An aspartate stood out in the modelled binding site on the target, a bacterial addiction module antidote protein of the HigA family. Its carboxylate sat on a helix beside a largely hydrophobic surface of isoleucine, phenylalanine and leucine side chains. The binder was a nanobody, altered one replacement at a time. All structures and binding outcomes here were predicted by computation, and none came from an assay.

Target sequence: MYSLKRKPTHPGEILKKDFLEPLELTQTALAKELNTTFRTINELMNEKRNISPEMAIKLSRYFGTTVELWLNLQNQYDIHKINAKKSKTLERIKPYCKTHGKAA

Starting nanobody: QVQLQESGGGLVQPGGSLRLSCAASGFTGVFLLESWVRQAPGEGREWVSSIFYRSGATYYADSVKGRFTIARDNVKNTLYLLMDSLKSDDTAVYYCAKTGYRIGSYRLEEYWGQGTQVTVSS

Computed backbone of the complex, before any changes:
Amino acid sequence: MYSLKRKPTHPGEILKKDFLEPLELTQTALAKELNTTFRTINELMNEKRNISPEMAIKLSRYFGTTVELWLNLQNQYDIHKINAKKSKTLERIKPYCKTHGKAA
Amino acid sequence: QVQLQESGGGLVQPGGSLRLSCAASGFTGVFLLESWVRQAPGEGREWVSSIFYRSGATYYADSVKGRFTIARDNVKNTLYLLMDSLKSDDTAVYYCAKTGYRIGSYRLEEYWGQGTQVTVSS
Repeated sequence: MYSLKRKPTHPGEILKKDFLEPLELTQTALAKELNTTFRTINELMNEKRNISPEMAIKLSRYFGTTVELWLNLQNQYDIHKINAKKSKTLERIKPYCKTHGKAA
Repeated sequence: QVQLQESGGGLVQPGGSLRLSCAASGFTGVFLLESWVRQAPGEGREWVSSIFYRSGATYYADSVKGRFTIARDNVKNTLYLLMDSLKSDDTAVYYCAKTGYRIGSYRLEEYWGQGTQVTVSS
């Protein structure tokens, strides 16, 4: 089982710290280059919005990364968030087994 | 000229540990992320783990989660892969890769080391 000692970083923080700050890009400039709104970029940076597949494509084309980079970062964050809730509904799901139903 | 040099590979028994290192020189620009990629004999390359240079965010392939740790020493400008609970399936040549924007370039560039052999054998 993967260790969850540390919360995965939200993709918006990675975009801020690893892309915008070192490349000296503003949120306004990025919104313009991606043909989207400042609000969309701002919400992403403040962890109020997830990276959609469309946004992942835009980021990949502008920054030269793969699309999968952004999608994988978002998935890692989302899976952690779901597992942290410790949902009883999810925990009740049993693995497939052809002989499983005989005892019930 | 960018140069990457891996070290720390070797022969180890199952359940053992190794620490790989990657030293970099000659890069000027904005590093974005650093990765370990491995290639087993007769197979394609398999991404193992990455770390973002400034945020420190890490992510791992499912096959190595909980066993491998990627880390960076910013003072020494050295990337590490701490490998624990090694299995025979981990046998491969391990490459470090660095991705970033070189000064004077508008394109994301990727640089590779020459690789270091890791062999896990009973």

Residues are numbered sequentially along each chain, not by an antibody scheme. At the start, the nanobody's CDR2 loop lay against that aspartate, Asp18, and the surface around it, CDR1 reached toward target Phe19, Pro22 and Leu23, and CDR3 met target Leu23 and the stretch from Phe63 to Thr65. Each step began from the best design so far, called the parent sequence.

## Step 1: alanine 57 to serine

With alanine 57 changed to serine, the predicted complex appeared far less stable than that of the parent sequence. Ala57, in CDR2, had rested against target Thr9 and Ile14. The variant could not be placed reliably, so its contacts were unknown. A hydroxyl may have been costly to bury where a methyl group had met nonpolar atoms. Alanine stayed.

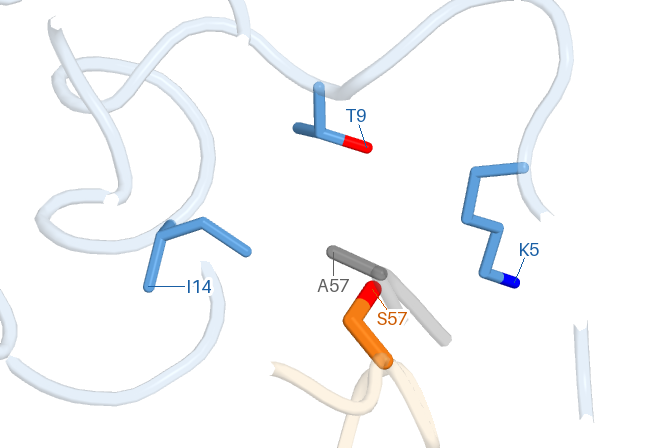
Alanine 57 to serine, with the old side chain in gray, the new one in orange, and target Lys5, Thr9 and Ile14 in blue. Dashes in these pictures mark polar contacts in a single prediction; the text counts only contacts that most of the models share.

## Step 2: serine 55 to arginine

This step changed serine 55 to arginine, and predicted affinity worsened greatly. In CDR2, Ser55 had touched target Lys17 and hydrogen-bonded to Asp18 through both backbone and side chain. No trustworthy arrangement emerged for the variant, which was dropped. Arginine can pair with aspartate, but it was probably too long to stand in for a hydroxyl at such close range.

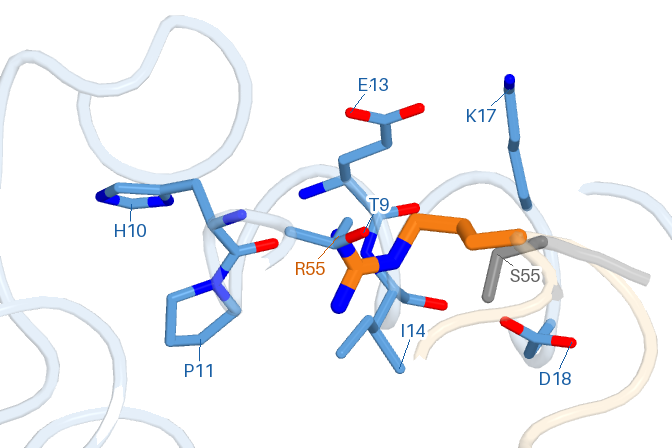
Serine 55 to arginine, overlaid on the parent's pose, with target residues including Glu13, Ile14, Lys17 and Asp18.

## Step 3: phenylalanine 52 to leucine

With phenylalanine 52 changed to leucine, the binder was predicted to hold the target far less firmly. The CDR2 ring had spanned target Ile14 and Asp18 on one side and Leu69 and Leu73 on the other. The variant's position was uncertain, but leucine plausibly lacked the breadth to bridge them. The parent sequence was kept.

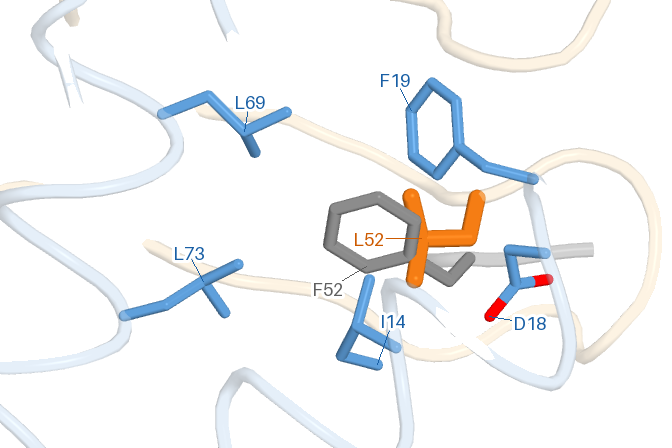
Phenylalanine 52 to leucine, among target Ile14, Asp18, Phe19, Leu69 and Leu73.

## Step 4: tyrosine 59 to leucine

The tyrosine 59 to leucine variant probably bound better, according to the prediction. Tyr59, in CDR2, had lain against target Leu69 and Leu73, whereas leucine met Asn72 and Leu73. Binder Phe52 also gained contact with target Phe19. The smaller hydrophobic side chain may have let the loop settle more snugly against the helices. This variant became the parent sequence.

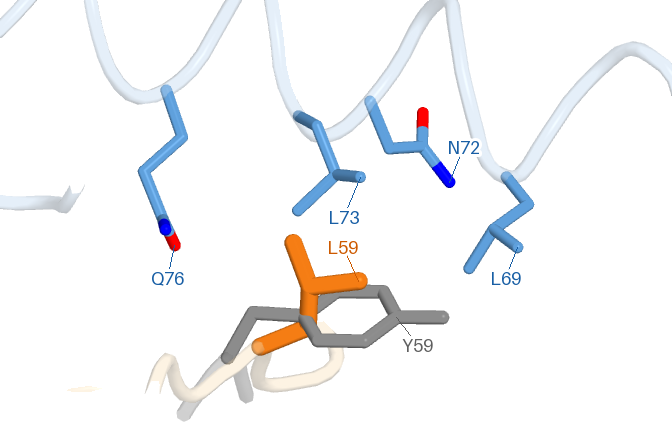
Tyrosine 59 to leucine, beside target Leu69, Asn72, Leu73 and Gln76.

## Step 5: phenylalanine 52 to glutamate

Carrying the replacement of phenylalanine 52 to glutamate, the modelled complex appeared far less stable. The ring had been surrounded by target Ile14, Asp18, Phe19, Leu69 and Leu73, and no dependable binding mode was found without it. Glutamate would have put a negative charge in greasy surroundings and next to Asp18, likely a double penalty. It was discarded.

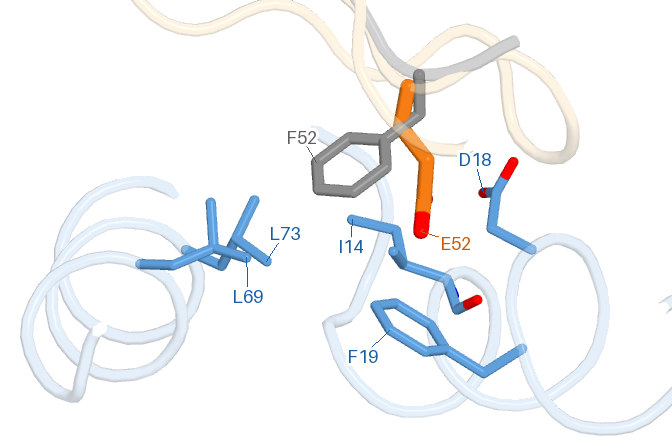
Phenylalanine 52 to glutamate, overlaid on the parent's pose, with target Ile14, Asp18, Phe19, Leu69 and Leu73.

## Step 6: phenylalanine 52 to isoleucine

Next came phenylalanine 52 to isoleucine, and computed affinity fell sharply. The variant's placement was too uncertain to show whether any of the ring's contacts, from target Ile14 across to Leu73, survived. Isoleucine is strongly hydrophobic but shorter and branched near the backbone, which suggested that size and shape mattered as well as greasiness. Phenylalanine remained.

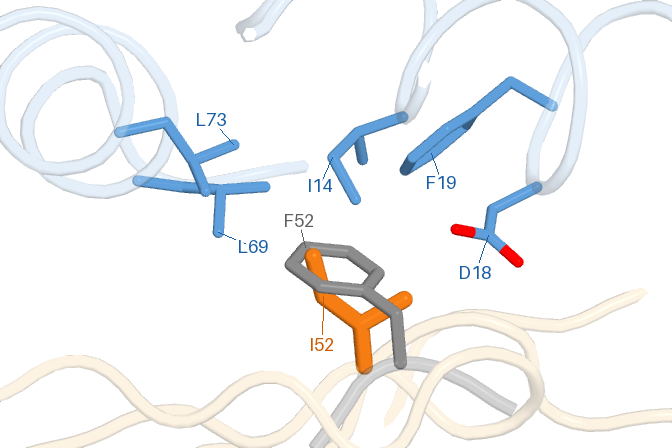
Phenylalanine 52 to isoleucine, among target Ile14, Asp18, Phe19, Leu69 and Leu73.

## Step 7: leucine 33 to tyrosine

With leucine 33 changed to tyrosine, the binder held the target more firmly in the model. Leu33, in CDR1, had made no lasting contact, while tyrosine reached target Leu69. Its longer aromatic side chain presumably covered more of the hydrophobic surface that binder Phe52 also used. Tyr33 joined Leu59 in the parent sequence.

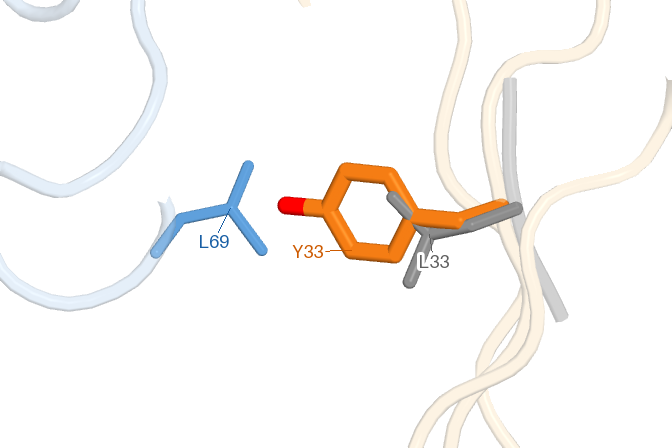
Leucine 33 to tyrosine, with target Leu69.

## Step 8: phenylalanine 52 to leucine

The phenylalanine 52 to leucine variant, now made alongside Tyr33 and Leu59, was expected to bind far worse than the parent sequence. It again lacked a well-defined position on the target. The neighbouring replacements evidently could not make up for the ring's fit among target Ile14, Asp18, Phe19, Leu69 and Leu73, and the variant was set aside.

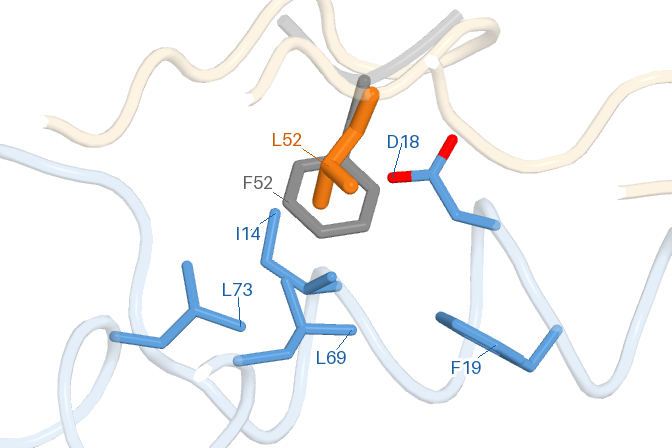
Phenylalanine 52 to leucine, with target Ile14, Asp18, Phe19, Leu69 and Leu73.

## Step 9: serine 55 to threonine

When serine 55 was changed to threonine, the predicted complex appeared about as stable as before. Threonine preserved the backbone and side-chain hydrogen bonds to target Asp18 and the contact with Lys17, and also leaned on Glu13, Ile14 and Asp18. Set beside the arginine result, this suggested that a compact hydroxyl-bearing residue suited the position. The extra contacts brought no clear gain, so serine stayed.

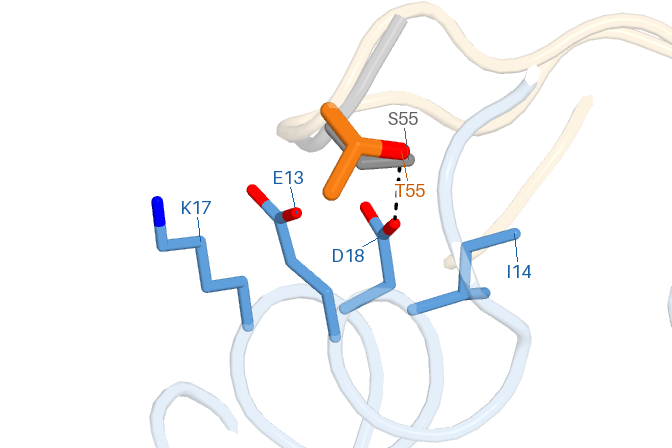
Serine 55 to threonine, near target Glu13, Ile14, Lys17 and Asp18.

## Step 10: valine 30 to tryptophan

The replacement was valine 30 to tryptophan, and predicted affinity worsened. From this CDR1 position, both side chains touched target Pro22 and Leu23, so the contacts alone did not explain the loss. The large indole found no new partner and may simply have been harder to accommodate. Valine was retained.

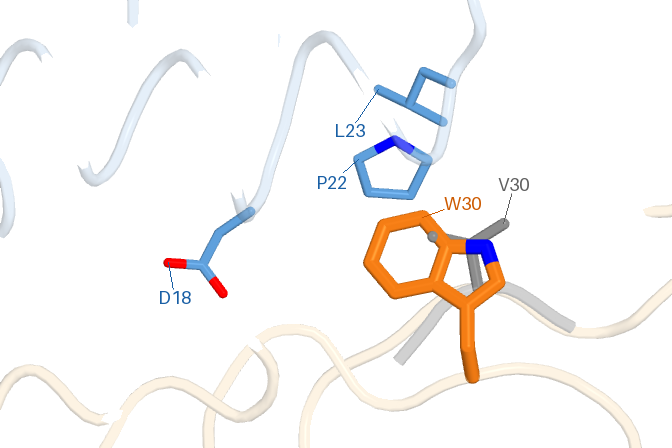
Valine 30 to tryptophan, near target Asp18, Pro22 and Leu23.

## Step 11: leucine 32 to phenylalanine

With leucine 32 changed to phenylalanine, the binder was predicted to hold the target about as firmly. In the parent sequence, this CDR1 leucine rested on target Phe19, and the ring kept that contact while extending to Leu23. The patch seemed to accept either hydrophobic side chain without rewarding the larger one. Leucine was kept.

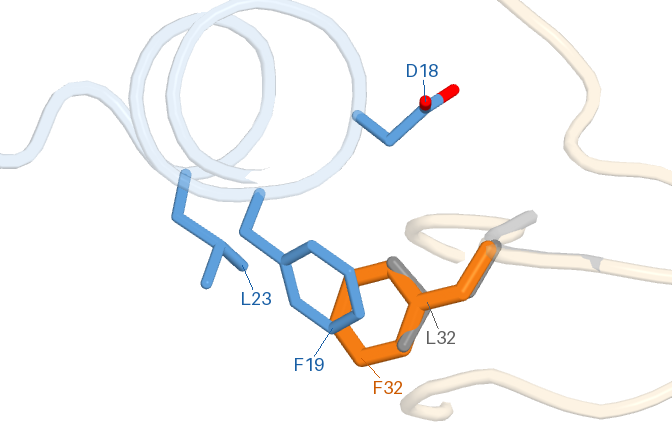
Leucine 32 to phenylalanine, beside target Asp18, Phe19 and Leu23.

## Step 12: leucine 108 to tyrosine

The leucine 108 to tyrosine variant probably bound worse, by the computed comparison. Leu108, in CDR3, had nestled against target Gly64 and Thr65. Tyrosine still touched Gly64 and hydrogen-bonded to its backbone, but lost Thr65. A surface hydrogen bond competes with water, and this one may not have repaid the lost packing. The replacement was not carried forward.

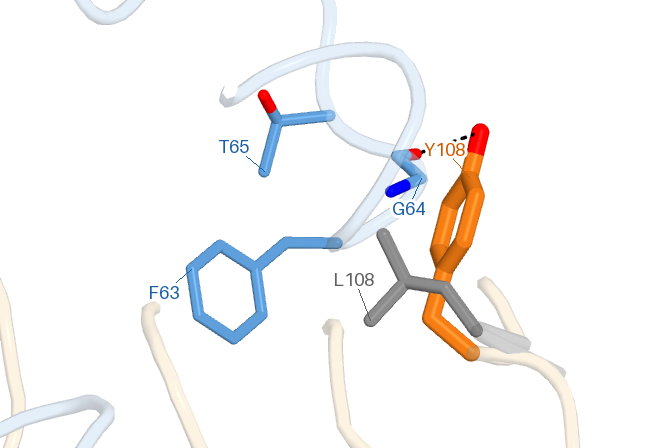
Leucine 108 to tyrosine, with target Phe63, Gly64 and Thr65.

## Step 13: tyrosine 53 to arginine

Carrying the replacement of tyrosine 53 to arginine, the modelled complex appeared about as stable as its parent. Either CDR2 side chain only grazed target Asp18, and no salt bridge formed there. Elsewhere, binder Leu32 gained target Asp18 and Leu23, and binder Tyr33 gained Phe19. Meanwhile binder Val30 lost target Pro22 and Leu23, and binder Ser55 lost Lys17. These shifts may have cancelled out, and tyrosine stayed.

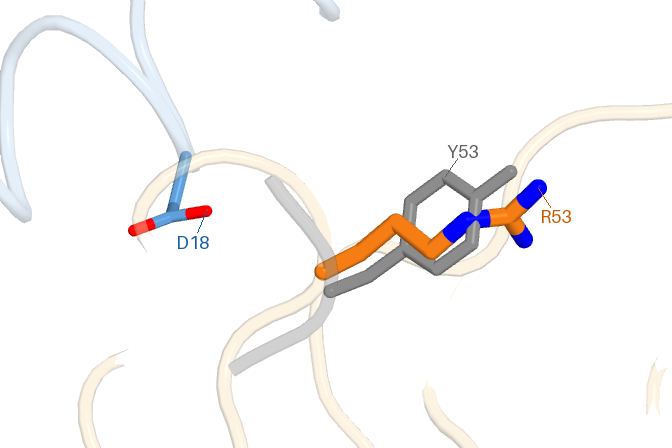
Tyrosine 53 to arginine, with target Asp18.

## Step 14: tyrosine 101 to lysine

This step changed tyrosine 101 to lysine, and predicted affinity improved. Tyr101, in CDR3, had touched target Leu23 and hydrogen-bonded to the backbone of Phe63. Lysine, whose long stem is nonpolar, kept only the Leu23 contact. Binder Leu32 now also reached Leu23, and binder Tyr33 spread onto target Phe19 and Thr65, while binder Val30 left Pro22 and Leu23 and binder Ser55 left Lys17.

Removing the bulky ring may have helped CDR1 seat itself, although similar shifts in the previous step had brought no gain, so the contacts gave only a partial explanation. Lys101 entered the parent sequence.

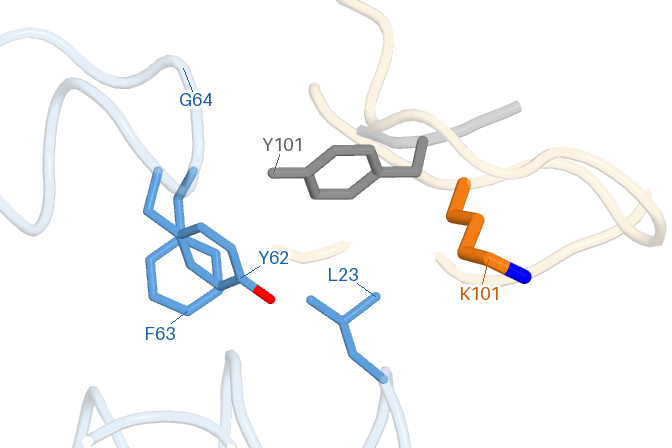
Tyrosine 101 to lysine, near target Leu23, Tyr62, Phe63 and Gly64.

## Step 15: arginine 102 to serine

With arginine 102 changed to serine, the binder held the target about as firmly in the model. Neither residue made persistent contact from this CDR3 position, which probably explained why so large a change in size and charge mattered little. The parent sequence kept its arginine.

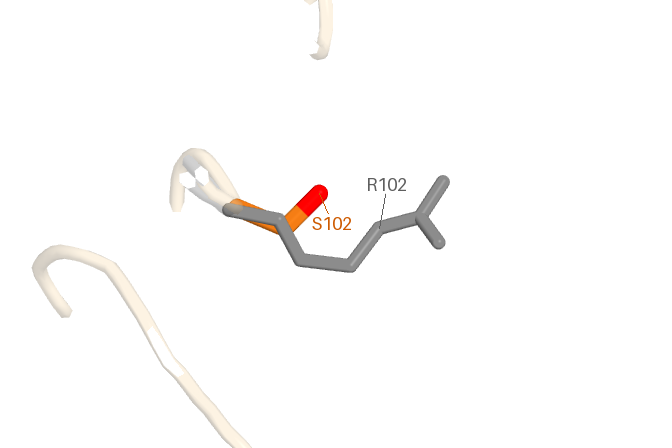
Arginine 102 to serine, with no target residue near enough to be drawn.

## Step 16: phenylalanine 52 to leucine

The phenylalanine 52 to leucine variant, this time with Lys101 present, was predicted to bind far worse. Here the new contacts could be examined. Leucine retained target Ile14 and Asp18 but lost Phe19, Leu69 and Leu73, and binder Ala57 came away from Ile14. This supported the idea that leucine could reach one side of the site but could not span it. Phenylalanine stayed.

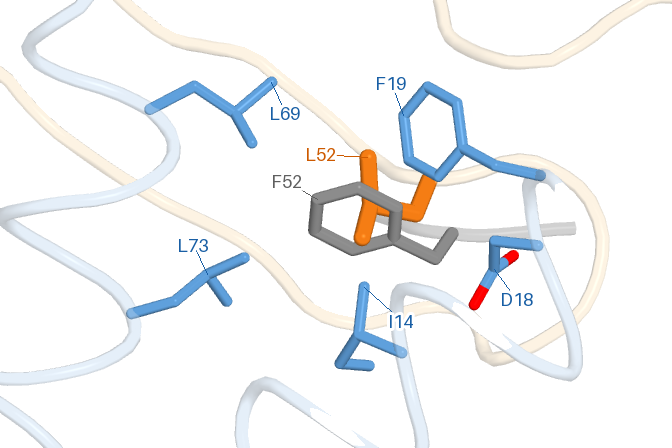
Phenylalanine 52 to leucine, shown with target Ile14, Asp18, Phe19, Leu69 and Leu73.

## Step 17: phenylalanine 52 to arginine

When phenylalanine 52 was changed to arginine, the computed complex appeared far less stable, and its geometry could not be settled. Although target Asp18 offered an opposite charge, the ring's other partners, Ile14, Phe19, Leu69 and Leu73, were all hydrophobic. Burying a guanidinium group among them probably cost more than an ion pair could return. The parent sequence stood.

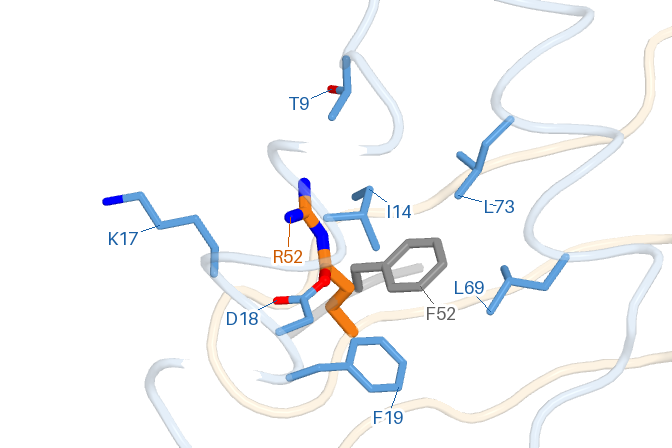
Phenylalanine 52 to arginine, with target residues including Ile14, Asp18, Phe19, Leu69 and Leu73.

## The resulting design

The best design overall combined tyrosine 59 to leucine, leucine 33 to tyrosine and tyrosine 101 to lysine. It was predicted to bind far better than the starting nanobody, and its interface was modelled with confidence.

Final nanobody: QVQLQESGGGLVQPGGSLRLSCAASGFTGVFLYESWVRQAPGEGREWVSSIFYRSGATLYADSVKGRFTIARDNVKNTLYLLMDSLKSDDTAVYYCAKTGKRIGSYRLEEYWGQGTQVTVSS

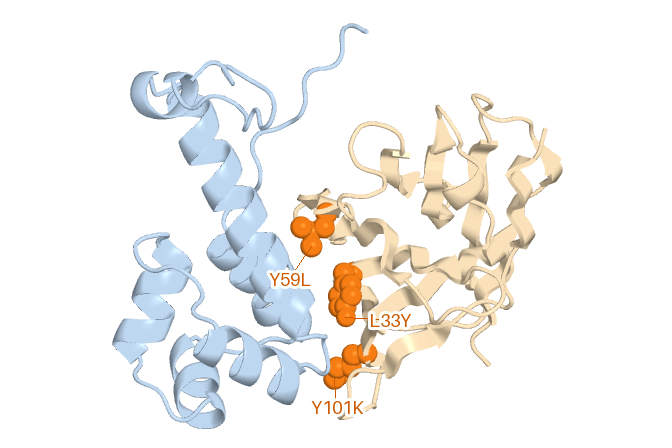
The whole final complex, with the target in pale blue, the binder in pale orange, and side chains that differ from the start as orange spheres.

## What this target wanted from a binder

Above all, the predictions favored phenylalanine at binder position 52, bridging target Ile14, Asp18 and Phe19 to Leu69 and Leu73. Around it, they favored serine or threonine at 55 to hydrogen-bond with Asp18, a small nonpolar alanine at 57 against Ile14, and leucine at 59 along Asn72, Leu73 and Gln76. Binder Arg54 formed a salt bridge with target Glu21 and hydrogen bonds to Lys17 and Asp18, and the backbone of binder Thr58 bonded to Gln76, though neither position was varied.

Outside CDR2, the predictions favored tyrosine at 33 over target Phe19, Thr65 and Leu69, leucine or phenylalanine at 32 against Phe19, and lysine rather than tyrosine at 101 beside Leu23. Leucine suited position 108, which ended up against target Leu23 and Phe63.

They argued against tryptophan at 30 and tyrosine at 108, and most strongly against serine at 57, arginine at 55, and every aliphatic or charged substitute tried for the ring at 52.